# Designing a minibinder against a diatom PITH domain

The target is a PITH domain-containing protein from diatoms (Bacillariophyta), and the sequence used here may be just one domain of it.

Target sequence: MDLGGTAAAAGAGAGGPSDTGSPIDLSGKIDKAACYARNEAAGAPMSNLFIGDSRLGCKSDADEQLILHIAFQDFVKIKTIKFIAFNDGVDPESNPSKVHLYVNRENLGFEDCDDVDPTQTLHLTAEDLKESAPSINLKYVLYQRVKSLTIFIEDNQGGEITSLGGLQLFGRTLETTNMNDFNKKEPQG

The binding site spans loops, strands and helical segments of the target. The starting design is a 64-residue minibinder that meets it with two helices.

Starting binder: QEMTRLVKLGRKAVKRFARRRRAGNGPAARRSRAKIMREIEALYARMTPAERALFERIAREILQ

Computed backbone of the complex, before any changes:
Amino acid sequence: MDLGGTAAAAGAGAGGPSDTGSPIDLSGKIDKAACYARNEAAGAPMSNLFIGDSRLGCKSDADEQLILHIAFQDFVKIKTIKFIAFNDGVDPESNPSKVHLYVNRENLGFEDCDDVDPTQTLHLTAEDLKESAPSINLKYVLYQRVKSLTIFIEDNQGGEITSLGGLQLFGRTLETTNMNDFNKKEPQG
Amino acid sequence: QEMTRLVKLGRKAVKRFARRRRAGNGPAARRSRAKIMREIEALYARMTPAERALFERIAREILQ
Repeated sequence: MDLGGTAAAAGAGAGGPSDTGSPIDLSGKIDKAACYARNEAAGAPMSNLFIGDSRLGCKSDADEQLILHIAFQDFVKIKTIKFIAFNDGVDPESNPSKVHLYVNRENLGFEDCDDVDPTQTLHLTAEDLKESAPSINLKYVLYQRVKSLTIFIEDNQGGEITSLGGLQLFGRTLETTNMNDFNKKEPQG
Repeated sequence: QEMTRLVKLGRKAVKRFARRRRAGNGPAARRSRAKIMREIEALYARMTPAERALFERIAREILQ
């Protein structure tokens, strides 16, 4: 181990990387061409979630269930996730309620999600979908080397169709090594 | 036509069944549809005769 004067074991980089101590928005790390959805409505595709305008939404087609597959350019760590209601919550029954997350699983269909145990299950309330609500903390130890995240929306708040206006993922890249500016208070590996 | 909560839940389950049936017929798909059918049967058991009559018409239209 070579400490460039101080913390070489924790970080020997010369620059000031963006990931020092605080989660970053992972939107720039998403491989959009490799993302896909299952059961999305043709006029309301998953790609709308990447625009950053909740008036543009992703909606389910035939029923309330929806699969969103997020691929990353390289491995990331994911700390929090934020679901934002379509069009400022204009149709609150369409908001997701029961959501399963699967790390590093490829090509999951609905029938597979019935058989495979999720990495984590989230139960969302109407408050969680407000744009002002804080991001939801994930079990960070389970998201330390993520190349893809499959999001299975199993149920919503009572509507026939599910809609979503935004999806935000916050975390760090594995390329982040700078501990000189800030130390992480929670060294979750 | 007016739908109760049980009939609405049944209709949603039938729509999921129909979509799964169109998606394929491998062993995983058959297990998934069987699970949905058990859900439908459980809902149907809780329905009144009037609810059942309406649900059956709705299900027939979706599954045809």

The site centres on three stretches of the target: a loop from A62 to Q65, a helical patch containing F110, E111, D114 and D115, and a strand and loop running from F152 to E160. All structures and outcomes described here are computed predictions of the interface, not measurements. Each mutant is made from the current lead, meaning the best design so far, and is compared with it.

## Helix 1 and the loop around target D63

Q: Binder R19 lies in helix 1. What does reversing its charge with R19D do?

A: R19D is predicted to be very harmful, and the starting design remains the current lead. The arginine forms a salt bridge with target D63 and rests against target F110, whereas the mutant cannot be placed reliably on the target. Aspartate probably lacks the reach for these contacts and brings a negative charge toward D63.

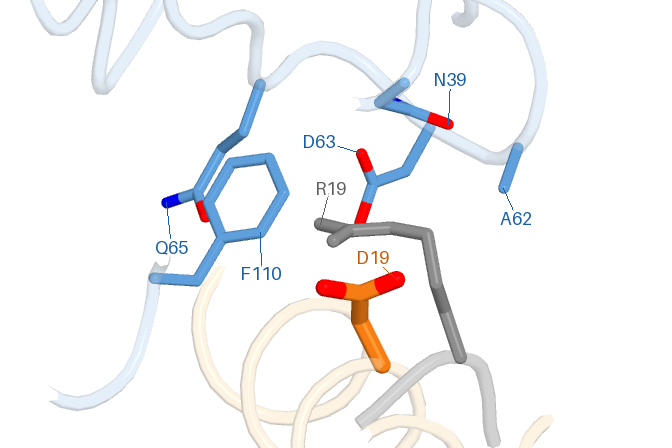
R19D is shown with target N39, A62, D63, Q65 and F110, with the old side chain in gray, the new one in orange and the target's residues in blue. Here and below, any dashes link polar atoms that lie close in one sampled model; a bond that most other predictions lack is treated as absent in the text.

Q: How does R16K, which keeps the positive charge, fare one turn away?

A: Predicted affinity is lower with R16K, so it is set aside. Binder R16 lies along target D63, E64 and Q65 and forms a salt bridge with E64. With lysine, no dependable binding arrangement emerges, which suggests that charge alone is not enough in this particular sequence.

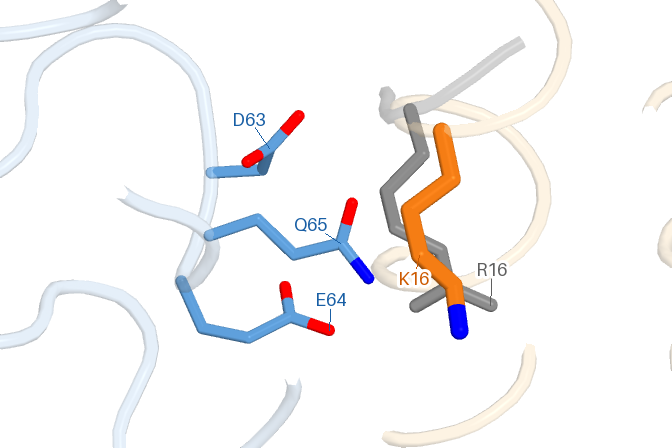
R16K is shown beside target D63, E64 and Q65.

## Helix 2 and target E111 and D114

Q: What happens when S32G removes a small polar side chain from helix 2?

A: S32G gives stronger predicted binding and becomes the current lead. Serine sits against target E111 and hydrogen-bonds to target D114, while glycine only grazes D114. Elsewhere, binder R19 gains close contact with target A62 and D63. Removing the side chain may let the binder settle in a way that outweighs the lost hydrogen bond.

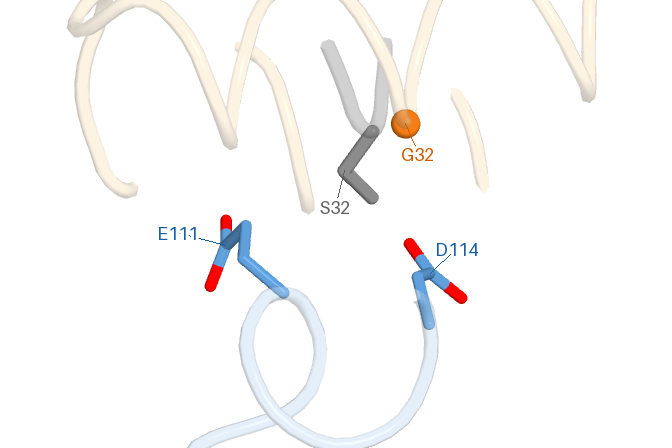
S32G is shown with target E111 and D114.

## Helix 1 and the loops around target E64 and E160

Q: With G32 in the binder, what is the effect of R16K?

A: Here R16K makes predicted binding much weaker and is not kept. Arginine again lies against target D63, E64 and Q65, pairing with E64, and the lysine mutant again has no well-defined placement. Glycine at binder position 32 does not make this swap tolerable.

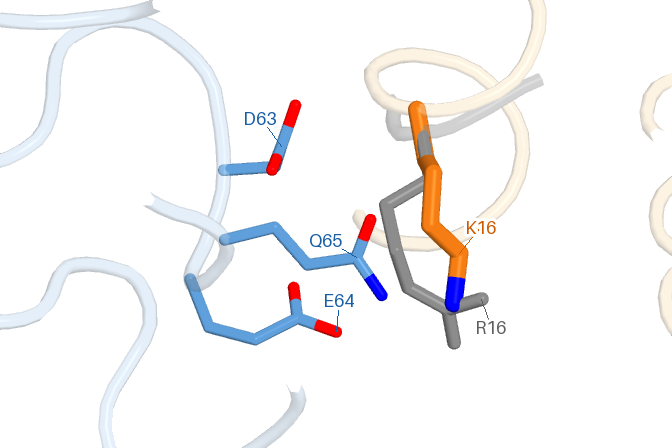
R16K is shown facing target D63, E64 and Q65.

Q: What follows from R11D, a charge reversal earlier in helix 1?

A: Predicted affinity is far lower with R11D, and the current lead stands. Binder R11 forms a salt bridge with target E160, but the mutant's position on the target is uncertain. A likely reason is that aspartate turns an attraction to E160 into a repulsion.

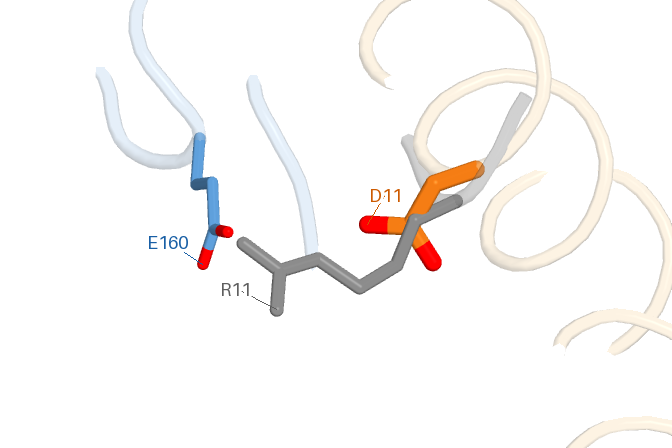
R11D is shown next to target E160.

Q: How does a neutral, polar side chain behave at binder position 19, in R19N?

A: R19N is predicted to be very harmful and is discarded. In the current lead, R19 touches target N39, A62, D63 and F110, with a salt bridge to D63 and a hydrogen bond to Q65. Asparagine yields no trustworthy model of the complex. Since neutral and acidic replacements both fare badly, the cause is probably the loss of arginine's length and charge, beyond any repulsion.

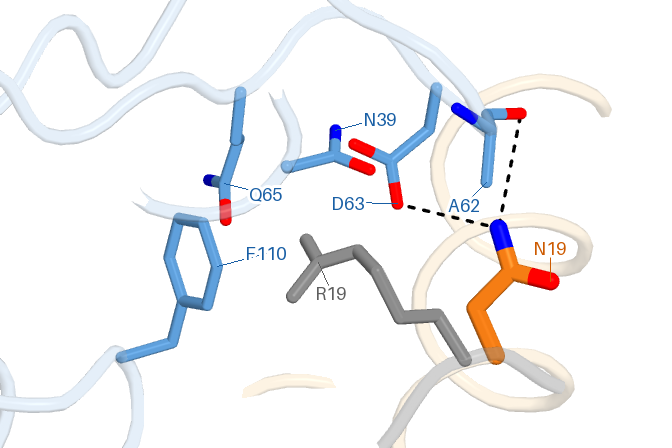
R19N is shown among target N39, A62, D63, Q65 and F110.

Q: What does the same substitution do near the end of helix 1, in R22N?

A: R22N leaves predicted binding much weaker, so the arginine stays. Binder R22 only brushes target A62, and asparagine makes no lasting contact. Binder K12 also loses a hydrogen bond to target N156. The local contacts do not explain so large an effect, though losing positive charge near an acidic surface may contribute.

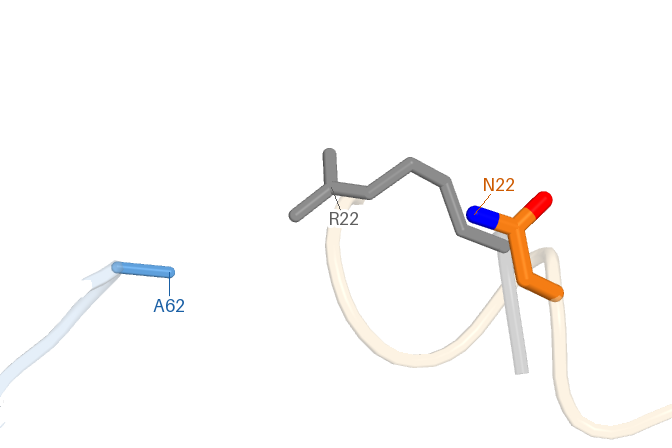
R22N is shown near target A62.

Q: K12R exchanges one basic residue for another in helix 1. What is the result?

A: K12R is predicted to be helpful and joins S32G in the current lead. Lysine lies against target E64 and G159, forms a salt bridge with D155, and hydrogen-bonds to N156 and the G159 backbone. Arginine keeps those polar links, adds a salt bridge to target E64, and rests on E64 and E160. Its broad guanidinium group seems well suited to joining these two stretches of the target.

The neighbours shift too. Binder K15 gives up its salt bridge with target E160 and meets target A62. Binder R16 no longer fits closely against target E64, nor binder R19 against target A62.

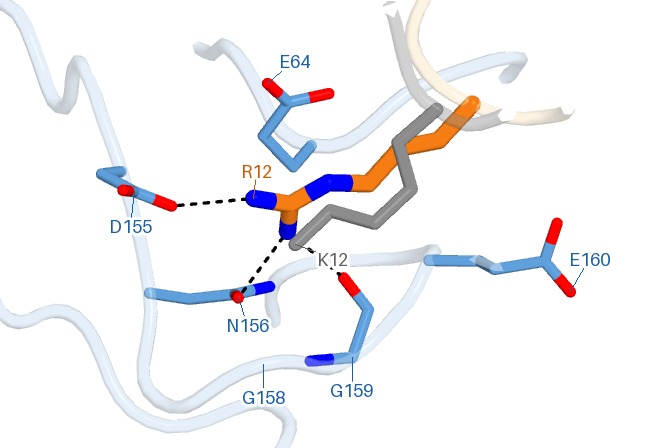
K12R is shown with target E64, D155, N156, G158, G159 and E160.

## Both helices across the site

Q: What comes of placing a large aromatic residue on helix 2 with R31W?

A: R31W lowers predicted affinity, and the current lead is unchanged. Binder R31 forms a salt bridge with target D115, while tryptophan finds no stable partner. Its bulk apparently offers nothing to replace the charge pair.

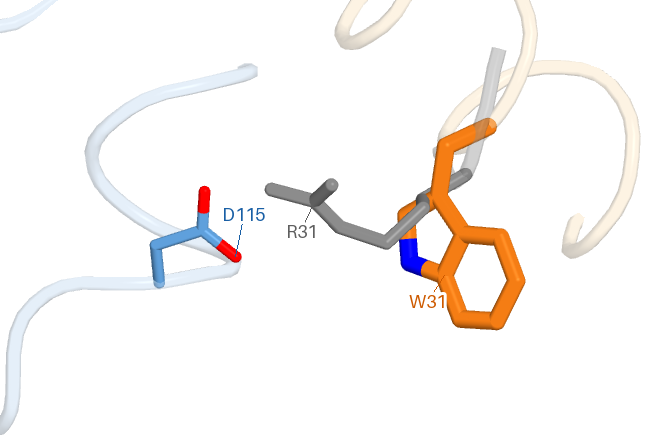
R31W is shown beside target D115.

Q: How does an aromatic residue fare on helix 1, in R12Y?

A: Predicted binding is far weaker with R12Y, so R12 is retained. The arginine forms salt bridges with target E64 and D155 and hydrogen bonds with N156 and the G159 backbone. The tyrosine mutant has no reliable bound position. A rigid, uncharged ring presumably cannot reproduce the network that either basic residue supports here.

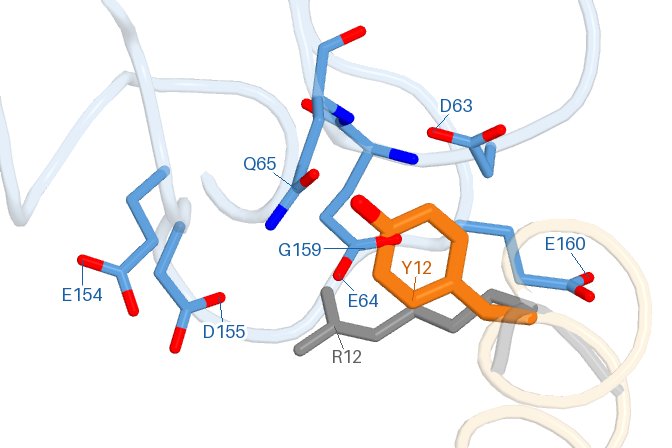
The R12Y mutant is laid onto the earlier design's pose, with target D63, E64, Q65, E154, D155, G159 and E160.

Q: The binder now carries both R12 and G32. What does R16K do in this setting?

A: This time R16K raises predicted affinity and is carried into the current lead. Arginine lies against target D63 and Q65 and forms a salt bridge with E64. Lysine preserves all of this and also fits closely against E64. Binder R12 gains contact with target D63, and binder K35 gains a salt bridge with target E154.

The only difference from the previous R16K mutant is K12R, so the predicted effect at position 16 depends on position 12. Both binder residues reach target E64, and the slimmer lysine may share that space more easily once its neighbour is arginine.

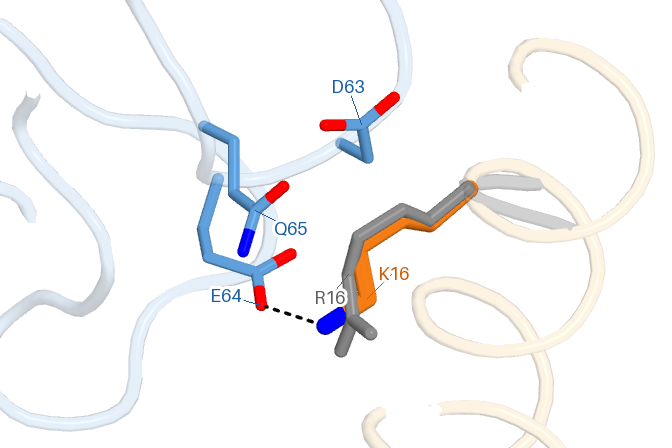
R16K is shown alongside target D63, E64 and Q65.

Q: What happens when K15G removes the adjacent side chain in helix 1?

A: K15G is predicted to be very harmful and is dropped. Binder K15 rests against target A62, and glycine keeps no consistent contact. That loss alone seems small for the outcome. Glycine also removes a positive charge and may loosen the helix that presents binder R12, K16 and R19.

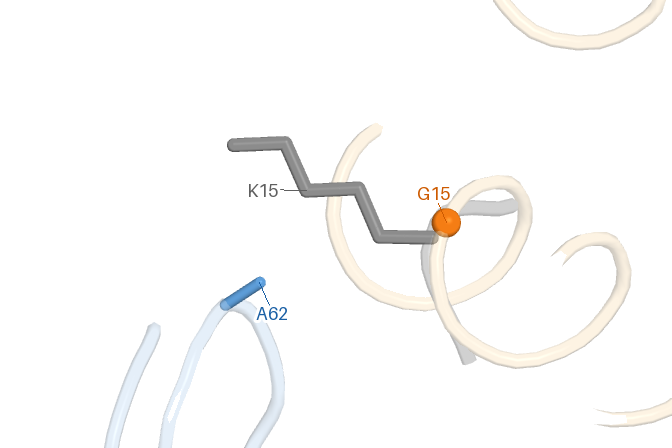
K15G is shown with target A62.

## Helix 2 and the patch from target F110 to D115

Q: How does the design respond to a large side chain at binder position 32, in G32Y?

A: G32Y weakens predicted binding, and glycine stays. Whereas glycine scarcely reaches target D114, tyrosine hydrogen-bonds to target Q65 and lies against F110 and E111.

However, binder R19 loses its salt bridge with target D63 and its contacts with N39 and F110, turning to target D61 and A62 instead. Binder R20 takes up the pairing with target D63. Together with S32G, this suggests that leaving room at position 32 helps R19 sit favorably.

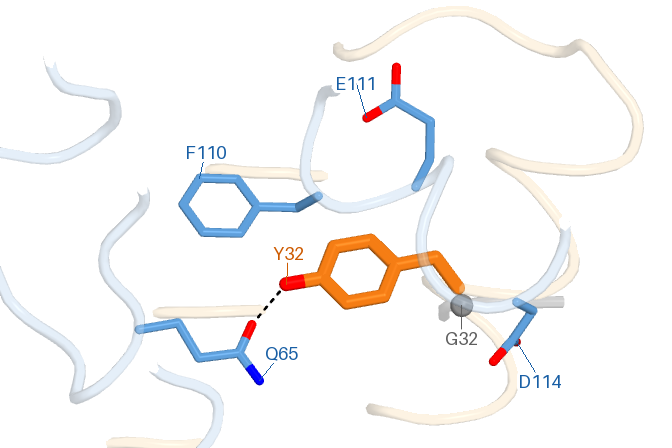
G32Y is shown with target Q65, F110, E111 and D114.

Q: What is the effect of R31M, which puts a flexible, uncharged chain on helix 2?

A: R31M is predicted to be harmful, so the current lead keeps R31. The salt bridge with target D115 disappears, and methionine only skims target D114 and D115. Tryptophan and methionine differ greatly in shape, so the missing charge is the likely common cause.

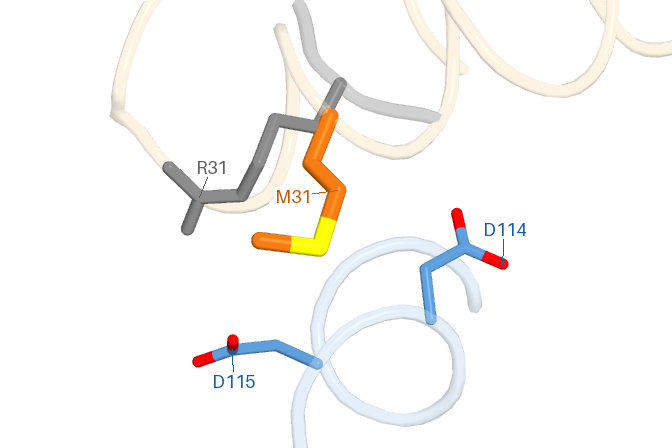
R31M is shown near target D114 and D115.

Q: What does A29N do by adding a polar group near the start of helix 2?

A: A29N leaves predicted affinity about the same and is not adopted. Alanine makes only glancing contact with target E111, while asparagine rests against it. The closer contact adds no charge pair and appears to matter little.

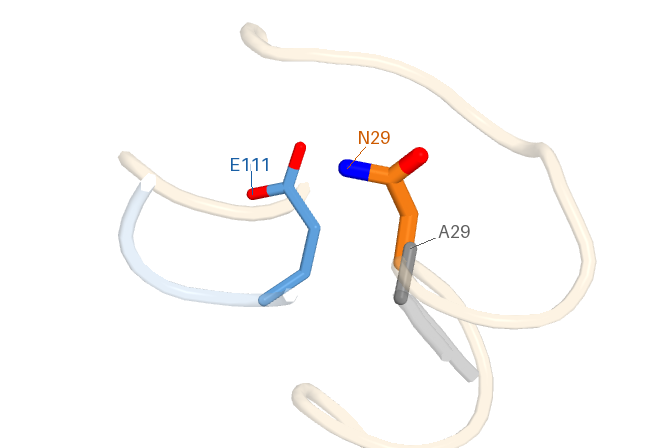
A29N is shown beside target E111.

## The edges of the interface

Q: Binder R5 sits near the start of helix 1. How does R5Y fare?

A: R5Y is predicted to be harmless but brings no clear gain, and the current lead stands. Arginine forms a salt bridge with target E93. Tyrosine instead lies against target G158 and hydrogen-bonds to its backbone, so one interaction may roughly compensate for the other.

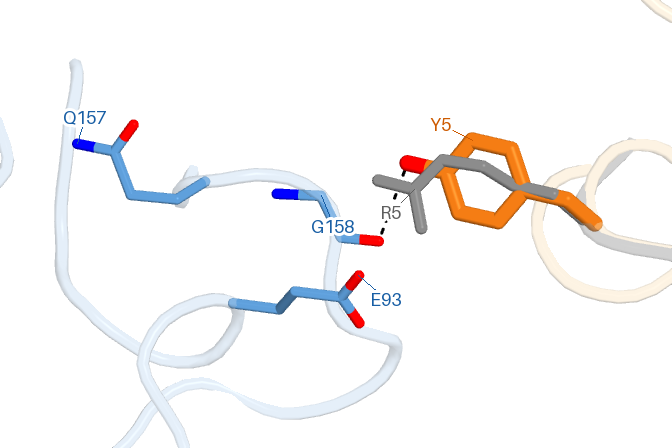
R5Y is shown with target E93, Q157 and G158.

Q: What follows when A28M lengthens a nonpolar side chain on helix 2?

A: Predicted binding is essentially unchanged by A28M, and alanine is retained. Both residues touch target E111, and methionine also reaches target D115. Extra nonpolar contact probably earns little against these charged side chains.

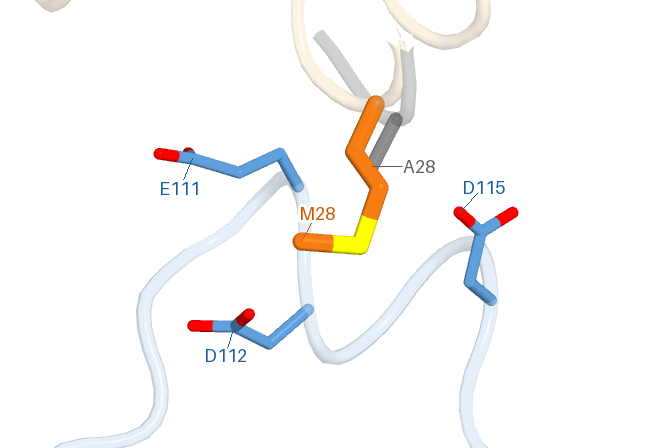
A28M is shown with target E111, D112 and D115.

## The whole interface

The best design carries K12R, R16K and S32G. Its predicted binding is much stronger than that of the starting design, and its interface is modelled with confidence.

Final binder: QEMTRLVKLGRRAVKKFARRRRAGNGPAARRGRAKIMREIEALYARMTPAERALFERIAREILQ

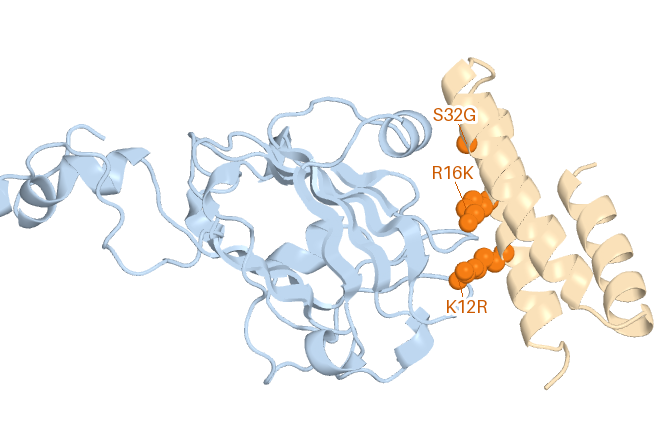
The whole final complex is shown with the target in pale blue, the binder in pale orange and the side chains that differ from the start as orange spheres.

The predictions favor a binder that meets this acidic site with long, positively charged side chains. Helix 1 carries most of the interface. Binder R11 pairs with target E160, binder R12 links target E64 to D155, N156 and G159, and binder R19 pairs with target D63 while resting on F110. Binder R20 contacts target Q65, F110 and D114, although no mutant tests it. At binder position 16, lysine is favored with R12 and arginine with K12. Binder K15 and R22 are worth keeping despite their modest contacts.

On helix 2, the predictions favor arginine at position 31, opposite target D115, and glycine at position 32. Binder positions 5, 28 and 29 tolerate the substitutions tried, without clear benefit. The changes to avoid are acidic residues at binder positions 11 and 19, uncharged replacements like those tried at 12, 19, 22 and 31, glycine at 15, and bulk at 32, even when that bulk makes new contacts.